# Mutational analysis of a minibinder against a Geodermatophilaceae zinc-finger

The target was a zinc-finger from Geodermatophilaceae.

Target sequence: MTSPQHAAGRDQEDELAHAVPREAADGPPPWVAVCGTPVAVVQGSWSGRRGLGSASPCPECARRAPA

Starting binder sequence: SNEETKLELYNLVKKYVKDKDEAEKAFKRLHLALYFLIDDLQKGIIDEDDMFEDGRDALKKALGTDDFDIDFSNPADANFFKRLAAAAKAELDQ

This is the structural model for those sequences.
Amino acid sequence: MTSPQHAAGRDQEDELAHAVPREAADGPPPWVAVCGTPVAVVQGSWSGRRGLGSASPCPECARRAPA
Amino acid sequence: SNEETKLELYNLVKKYVKDKDEAEKAFKRLHLALYFLIDDLQKGIIDEDDMFEDGRDALKKALGTDDFDIDFSNPADANFFKRLAAAAKAELDQ
Repeated sequence: MTSPQHAAGRDQEDELAHAVPREAADGPPPWVAVCGTPVAVVQGSWSGRRGLGSASPCPECARRAPA
Repeated sequence: SNEETKLELYNLVKKYVKDKDEAEKAFKRLHLALYFLIDDLQKGIIDEDDMFEDGRDALKKALGTDDFDIDFSNPADANFFKRLAAAAKAELDQ
């Protein structure tokens, strides 16, 4: 199950996948995750409990935006 | 070459993003997005349909419009996108 309210956010320097509010993700960069972390890429839907690609889910984002 | 392909990507971005500083930022974001897409594809996490769907979204976000001259149902455009992604992975794997 993924959250329709959030997109997945990623950055090269960060091994975590982050939750980005859908409205912000659909808007222009820069993007900031619900945990306050800036991200360079937004894609798809936030999983809540699973990572994306090689990235692990950010624990703070998982708490704030559960799937 | 990978350098020529990287320049092709930058020129694509400049076609739609006129401000030099913004074009550079858009290029860097798109370049990284392509890297993640091809890496996820190679790891079996997404399939080609997913890559093209997410690729179009990445192009829209970087170029600031969905009115761009790339259509993945066209084999030439699909192959061009795959070349861009492969070059991104080759460079950013370092």

All structures and binding effects described here were predicted by computation, and none was measured.

## 1. D40Q, K61W

In the starting binder, the first template, D40 (helix 2) formed a salt bridge with target R10, and K61 (helix 3) lay against target W31 and V42. Computed binding went down sharply. The mutant could not be placed reliably on the target. Losing the charge pair or crowding the interface with tryptophan could each have been responsible.

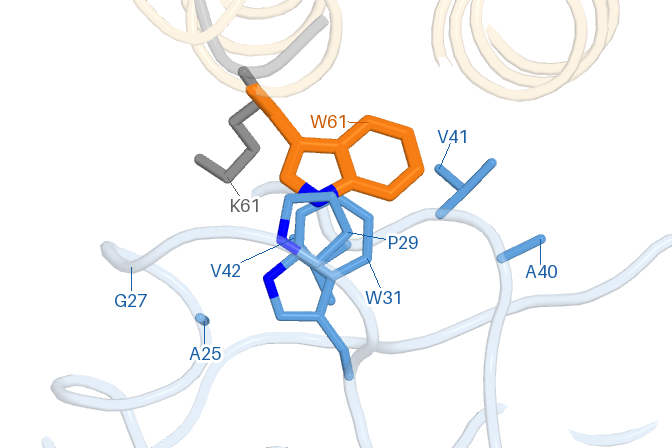
K61W overlaid on the template's pose near target W31 and V42, with the old side chain gray, the new one orange and target residues blue. Each close-up shows one of several predicted models, with close polar atoms joined by dashes; the description keeps to bonds found in a majority of the models.

## 2. F27H, L63F

Neither F27 (helix 2) nor L63 (helix 3) touched the target consistently. The mutant scored above the template and replaced it. Both new residues also stayed off the interface, so contacts did not explain the gain.

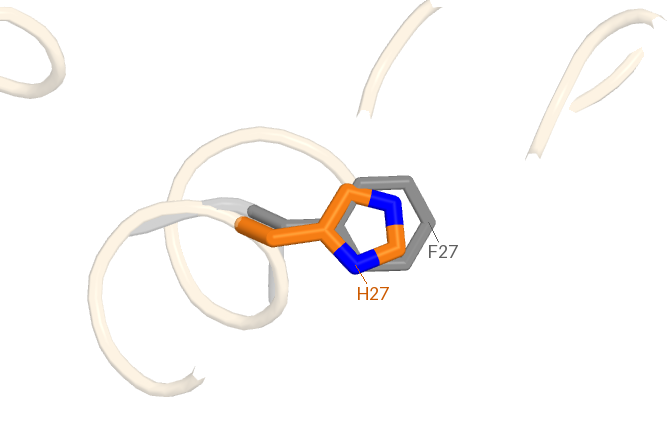
F27H, with no target residue close enough to draw.

## 3. E3K, L7K

Lysines replaced two helix 1 residues that lacked stable target contacts. The predicted effect was negative. Neither lysine engaged the target, although added positive charge may have been unfavorable toward an arginine-rich site.

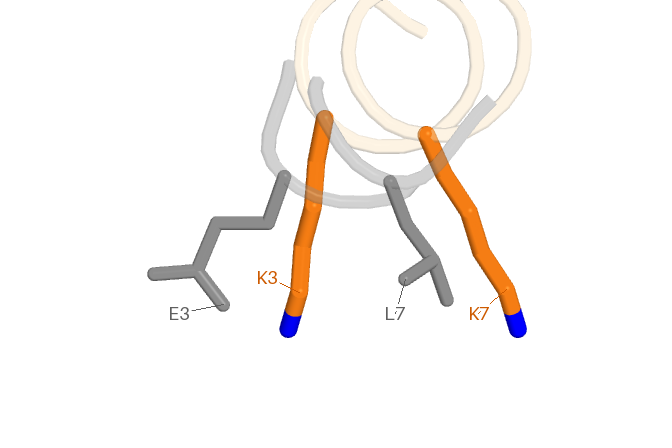
E3K and L7K, with no target residue nearby.

## 4. D40G, E53K, L92F

Binder D40 and E53 (helix 3) formed salt bridges with target R10 and R50, respectively, while L92 (helix 4) lay outside the interface. This mutant scored far below the template. No dependable binding mode emerged, plausibly because both arginines lost an acidic partner.

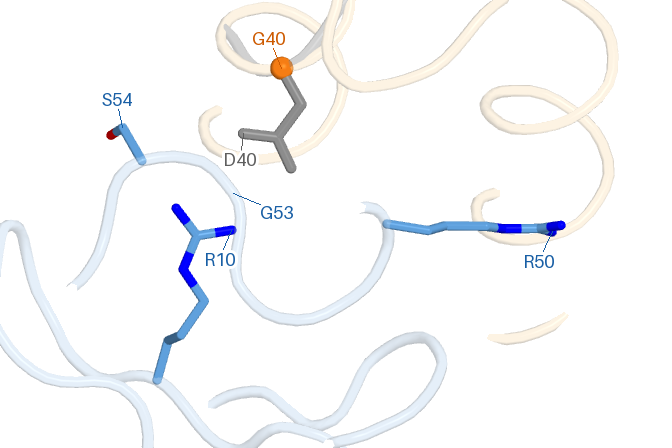
D40G overlaid on the template's pose, with target R10, R50, G53 and S54.

## 5. T5A, D50E

T5 (helix 1) had no lasting target contact, whereas D50 (helix 3) rested against target R50 and paired with its charge. Computed binding went down. Neither new residue held a contact, suggesting that the longer glutamate, despite its unchanged charge, missed the salt bridge in this mutant.

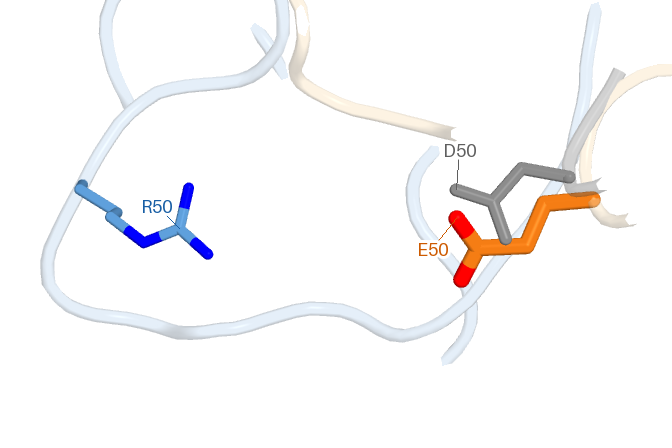
D50E beside target R50.

## 6. D50E, A58Q

The mutation of D50, a partner of target R50, was now combined with one at A58, a helix 3 residue without a regular target partner. The predicted effect was positive, and the mutant became the template.

Binder E50 formed a salt bridge with target R49 while leaning on target R50, and Q58 hydrogen-bonded to the backbone of target V42. Elsewhere, binder D40 gained contact with target G53, and binder D40 and K61 hydrogen-bonded to the target backbone at S54 and A25, respectively. Glutamine offers reach and an amide that alanine lacks, and may have settled the binder where E50 could find a partner. Mutant 5 also carried T5A, however, so the comparison did not isolate A58Q.

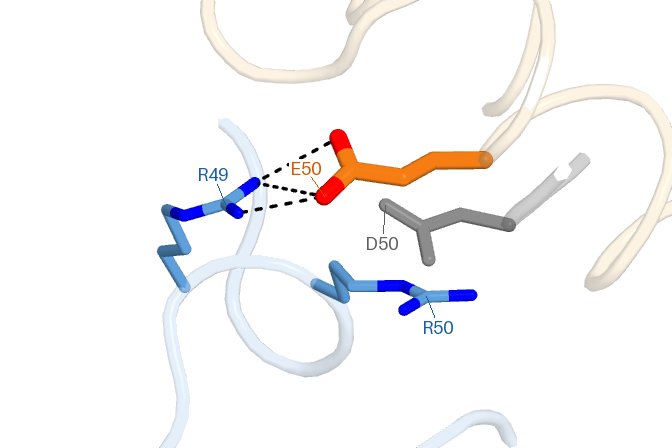
D50E with target R49 and R50.

## 7. R29V, F36Q

On helix 2, R29 touched target P29, and F36 covered target R10, D11 and V41. The mutant was expected to be a much weaker binder. Its position on the target was uncertain, perhaps because a short valine and a polar glutamine could not replace the packing surfaces of arginine and phenylalanine.

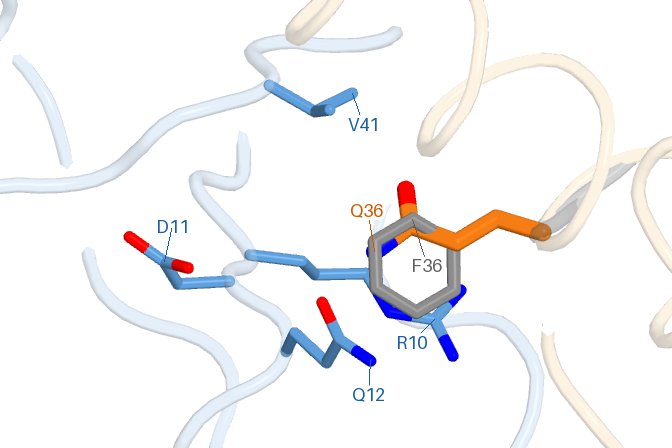
F36Q overlaid on the template's pose, with target R10, D11, Q12 and V41.

## 8. F36Y, L59M, A78R

Binder F36 sat against target R10, D11 and V41, while L59 (helix 3) and A78 (helix 4) made no persistent target contact. Computed binding went up, and all three mutations entered the template. Y36 preserved the ring's packing and added a hydrogen bond to the backbone of target D11. Since M59 and R78 remained off the interface, the tyrosine hydroxyl was the likeliest contributor, though it was not tested alone.

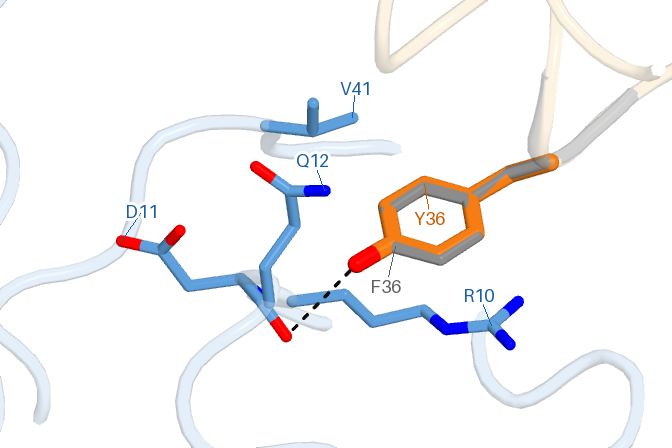
F36Y with target R10, D11, Q12 and V41.

## 9. R29P, E53K

In this template, R29 lay along target P29, W31 and A40, and E53 paired with target R50. The predicted effect was strongly negative. No reliable complex was obtained. Proline may have distorted helix 2, and lysine may have repelled the target arginine.

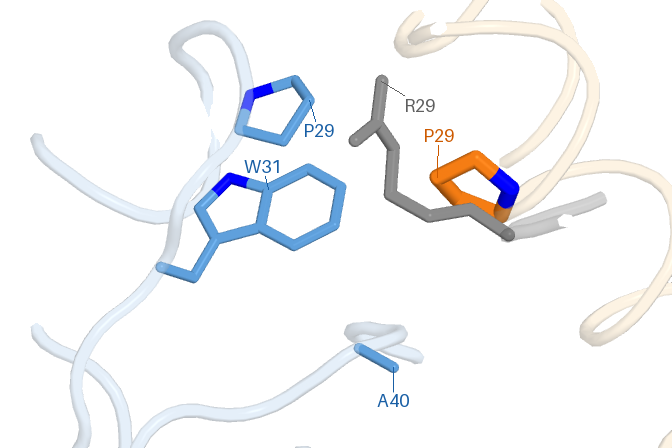
Binder R29P with target P29, W31 and A40.

## 10. Y36F, E53K

Binder Y36 contacted target R10, D11 and V41 and bonded to the D11 backbone, while binder E53 bridged to target R50. Computed binding went down steeply. F36 retained the packing without the hydrogen bond, and K53 found no partner. Binder D40 lost its hydrogen bond to target S54, and binder I45 and E50 lost their polar links to target R49. Removing the hydroxyl and reversing the charge apparently loosened neighboring interactions too.

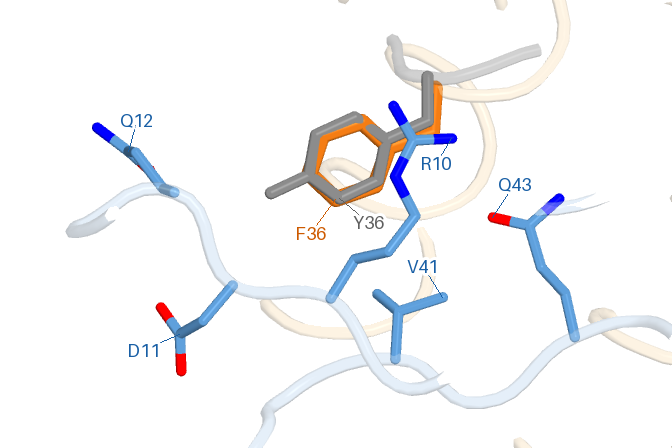
Y36F with target R10, D11, Q12, V41 and Q43.

## 11. Y36F, Q58A, A87G

Binder Y36 hydrogen-bonded to target D11, and binder Q58 to target V42 and Q43; A87 (helix 4) was outside the interface. The mutant scored far below the template. F36 touched only target R10 and V41, A58 and G87 held no contacts, and the D40 and K61 interactions gained in mutant 6 disappeared. This was consistent with Q58 helping to position the binder.

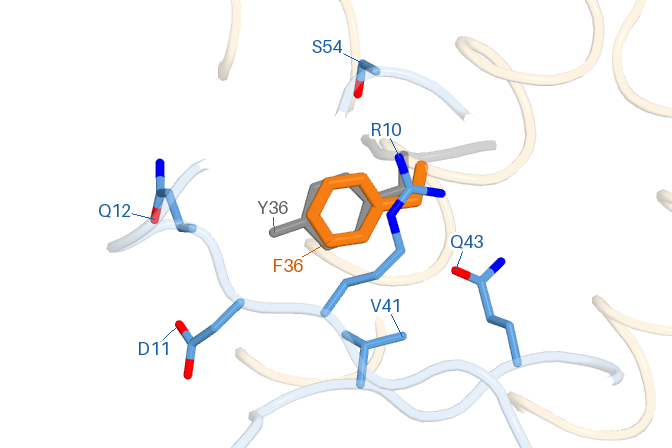
Y36F near target R10, D11, V41 and S54.

## 12. Y36M, D54W

Binder Y36 was bonded to the target D11 backbone, and D54 (helix 3) formed a salt bridge with target R50. A much weaker binder was predicted. M36 kept the packing but not the hydrogen bond, and W54 lay against target Q43, G44 and R50. Binder E50 gained a salt bridge with target R50, but loop residues I45 and I46 parted from target R49 and R50, respectively. The added bulk seemingly could not compensate for the lost interactions.

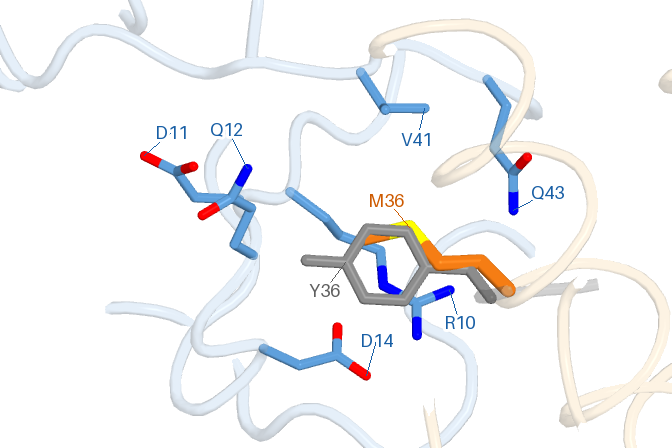
Y36M near target R10, D11, D14 and V41.

## 13. E53K, Q58M

On helix 3, E53 paired with target R50, and Q58 hydrogen-bonded to target V42 and Q43. The predicted effect was large and negative. K53 was disengaged, while M58 settled against target W31 and V41. Binder D40 exchanged target G53 and S54 for a hydrogen bond to target Q43, and binder I45 lost its backbone bond to target R49. Both the charge reversal and the missing amide may have contributed.

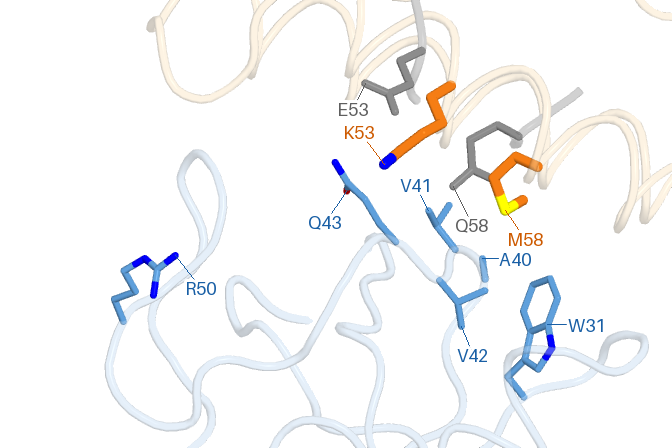
Q58M and E53K with target W31, V41, V42, Q43 and R50.

## 14. Y36F, Q58N

Binder Y36 and Q58 both reached the target backbone, at D11 and V42. Computed binding went far down. F36 packed without a hydrogen bond, and N58 only grazed target V41, V42 and Q43. The bonds from binder D40 and K61 to the target backbone also vanished. Asparagine kept the amide but was probably too short to use it.

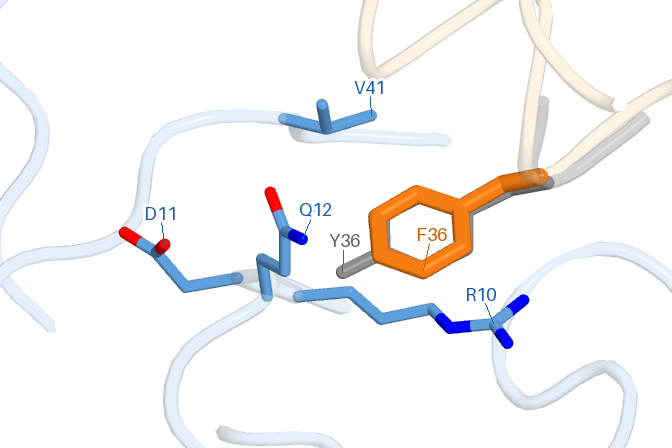
Y36F with target R10, D11, Q12 and V41.

## 15. L32V, D39T

On helix 2, L32 rested on target Q12 and V41, and D39 merely brushed target S54. The mutant scored far below the template. V32 reached only target V41, and T39 remained marginal. Binder I45 stopped packing against target R49, and binder K61 lost its bond to target A25. Valine's shorter reach, or the poor fit of β-branched residues in a helix, could explain the drop.

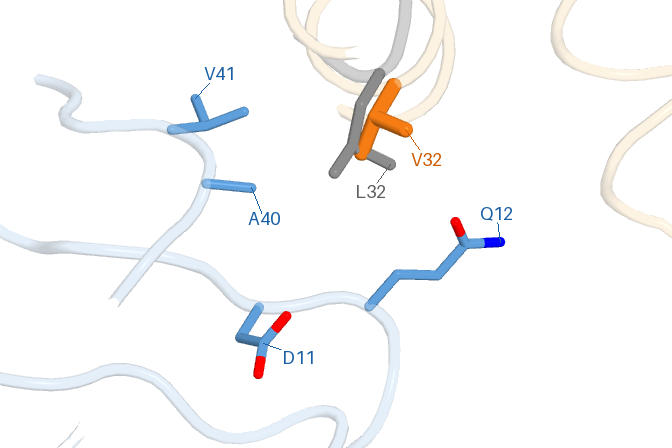
L32V with target D11, Q12, A40 and V41.

## 16. Y36W, I46W

Binder Y36 engaged target R10, D11 and V41, and the loop residue I46 leaned on target R50. The predicted effect was strongly negative. W36 kept target R10 and V41 but lost D11, while W46 only skimmed target Q43. Binder D40 left target G53 and S54, and binder I45 lost its bond to target R49. One or both indoles were probably too large for their sites.

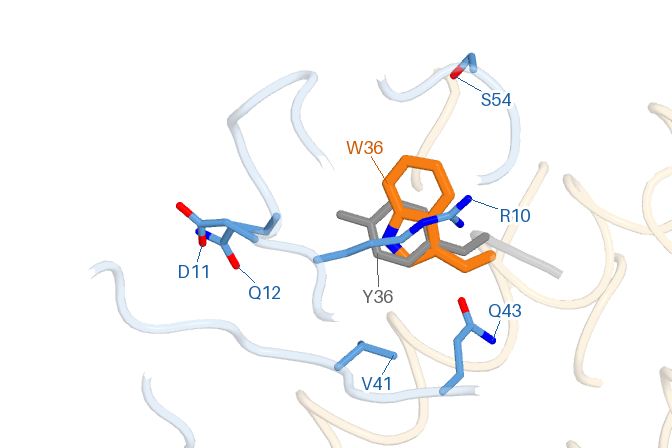
Y36W near target R10, D11, V41 and Q43.

## Final design and target preferences

Mutant 8 was the best design and scored far above the starting binder. It carried F27H, F36Y, D50E, A58Q, L59M, L63F and A78R.

Final binder sequence: SNEETKLELYNLVKKYVKDKDEAEKAHKRLHLALYYLIDDLQKGIIDEDEMFEDGRDQMKKAFGTDDFDIDFSNPADRNFFKRLAAAAKAELDQ

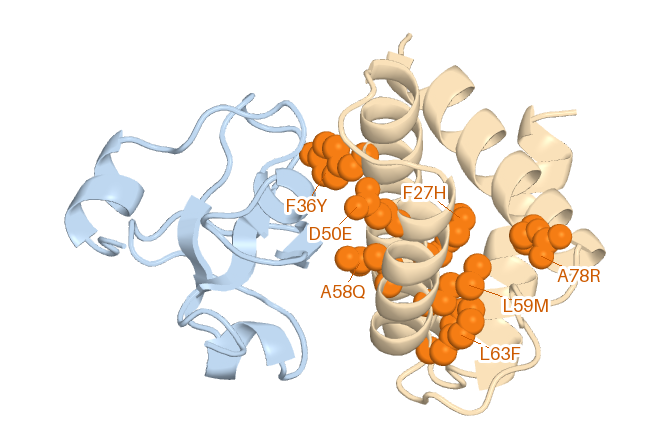
The final complex, with the target pale blue, the binder pale orange and side chains that differ from the start as orange spheres.

Because mutations always came in groups, preferences at single positions remained inferences. The predictions favored a helix 2 face that packed around target V41 through L32, A33 and Y36, with binder R29 extending over target P29 and W31. They also favored acidic partners for the target's arginines: binder D40 for R10, binder E50 for R49, and binder E53 and D54 for R50. The loop isoleucines I45 and I46 supplied packing beside these salt bridges.

Side chains able to hydrogen-bond to the target backbone were preferred, notably tyrosine at binder position 36 and glutamine at 58, supported by D40 and K61. The predictions disfavored mutants that removed these hydrogen bonds, shortened residues 32 or 58, neutralized or reversed the interface acids, placed proline in helix 2, or introduced tryptophan at the interface.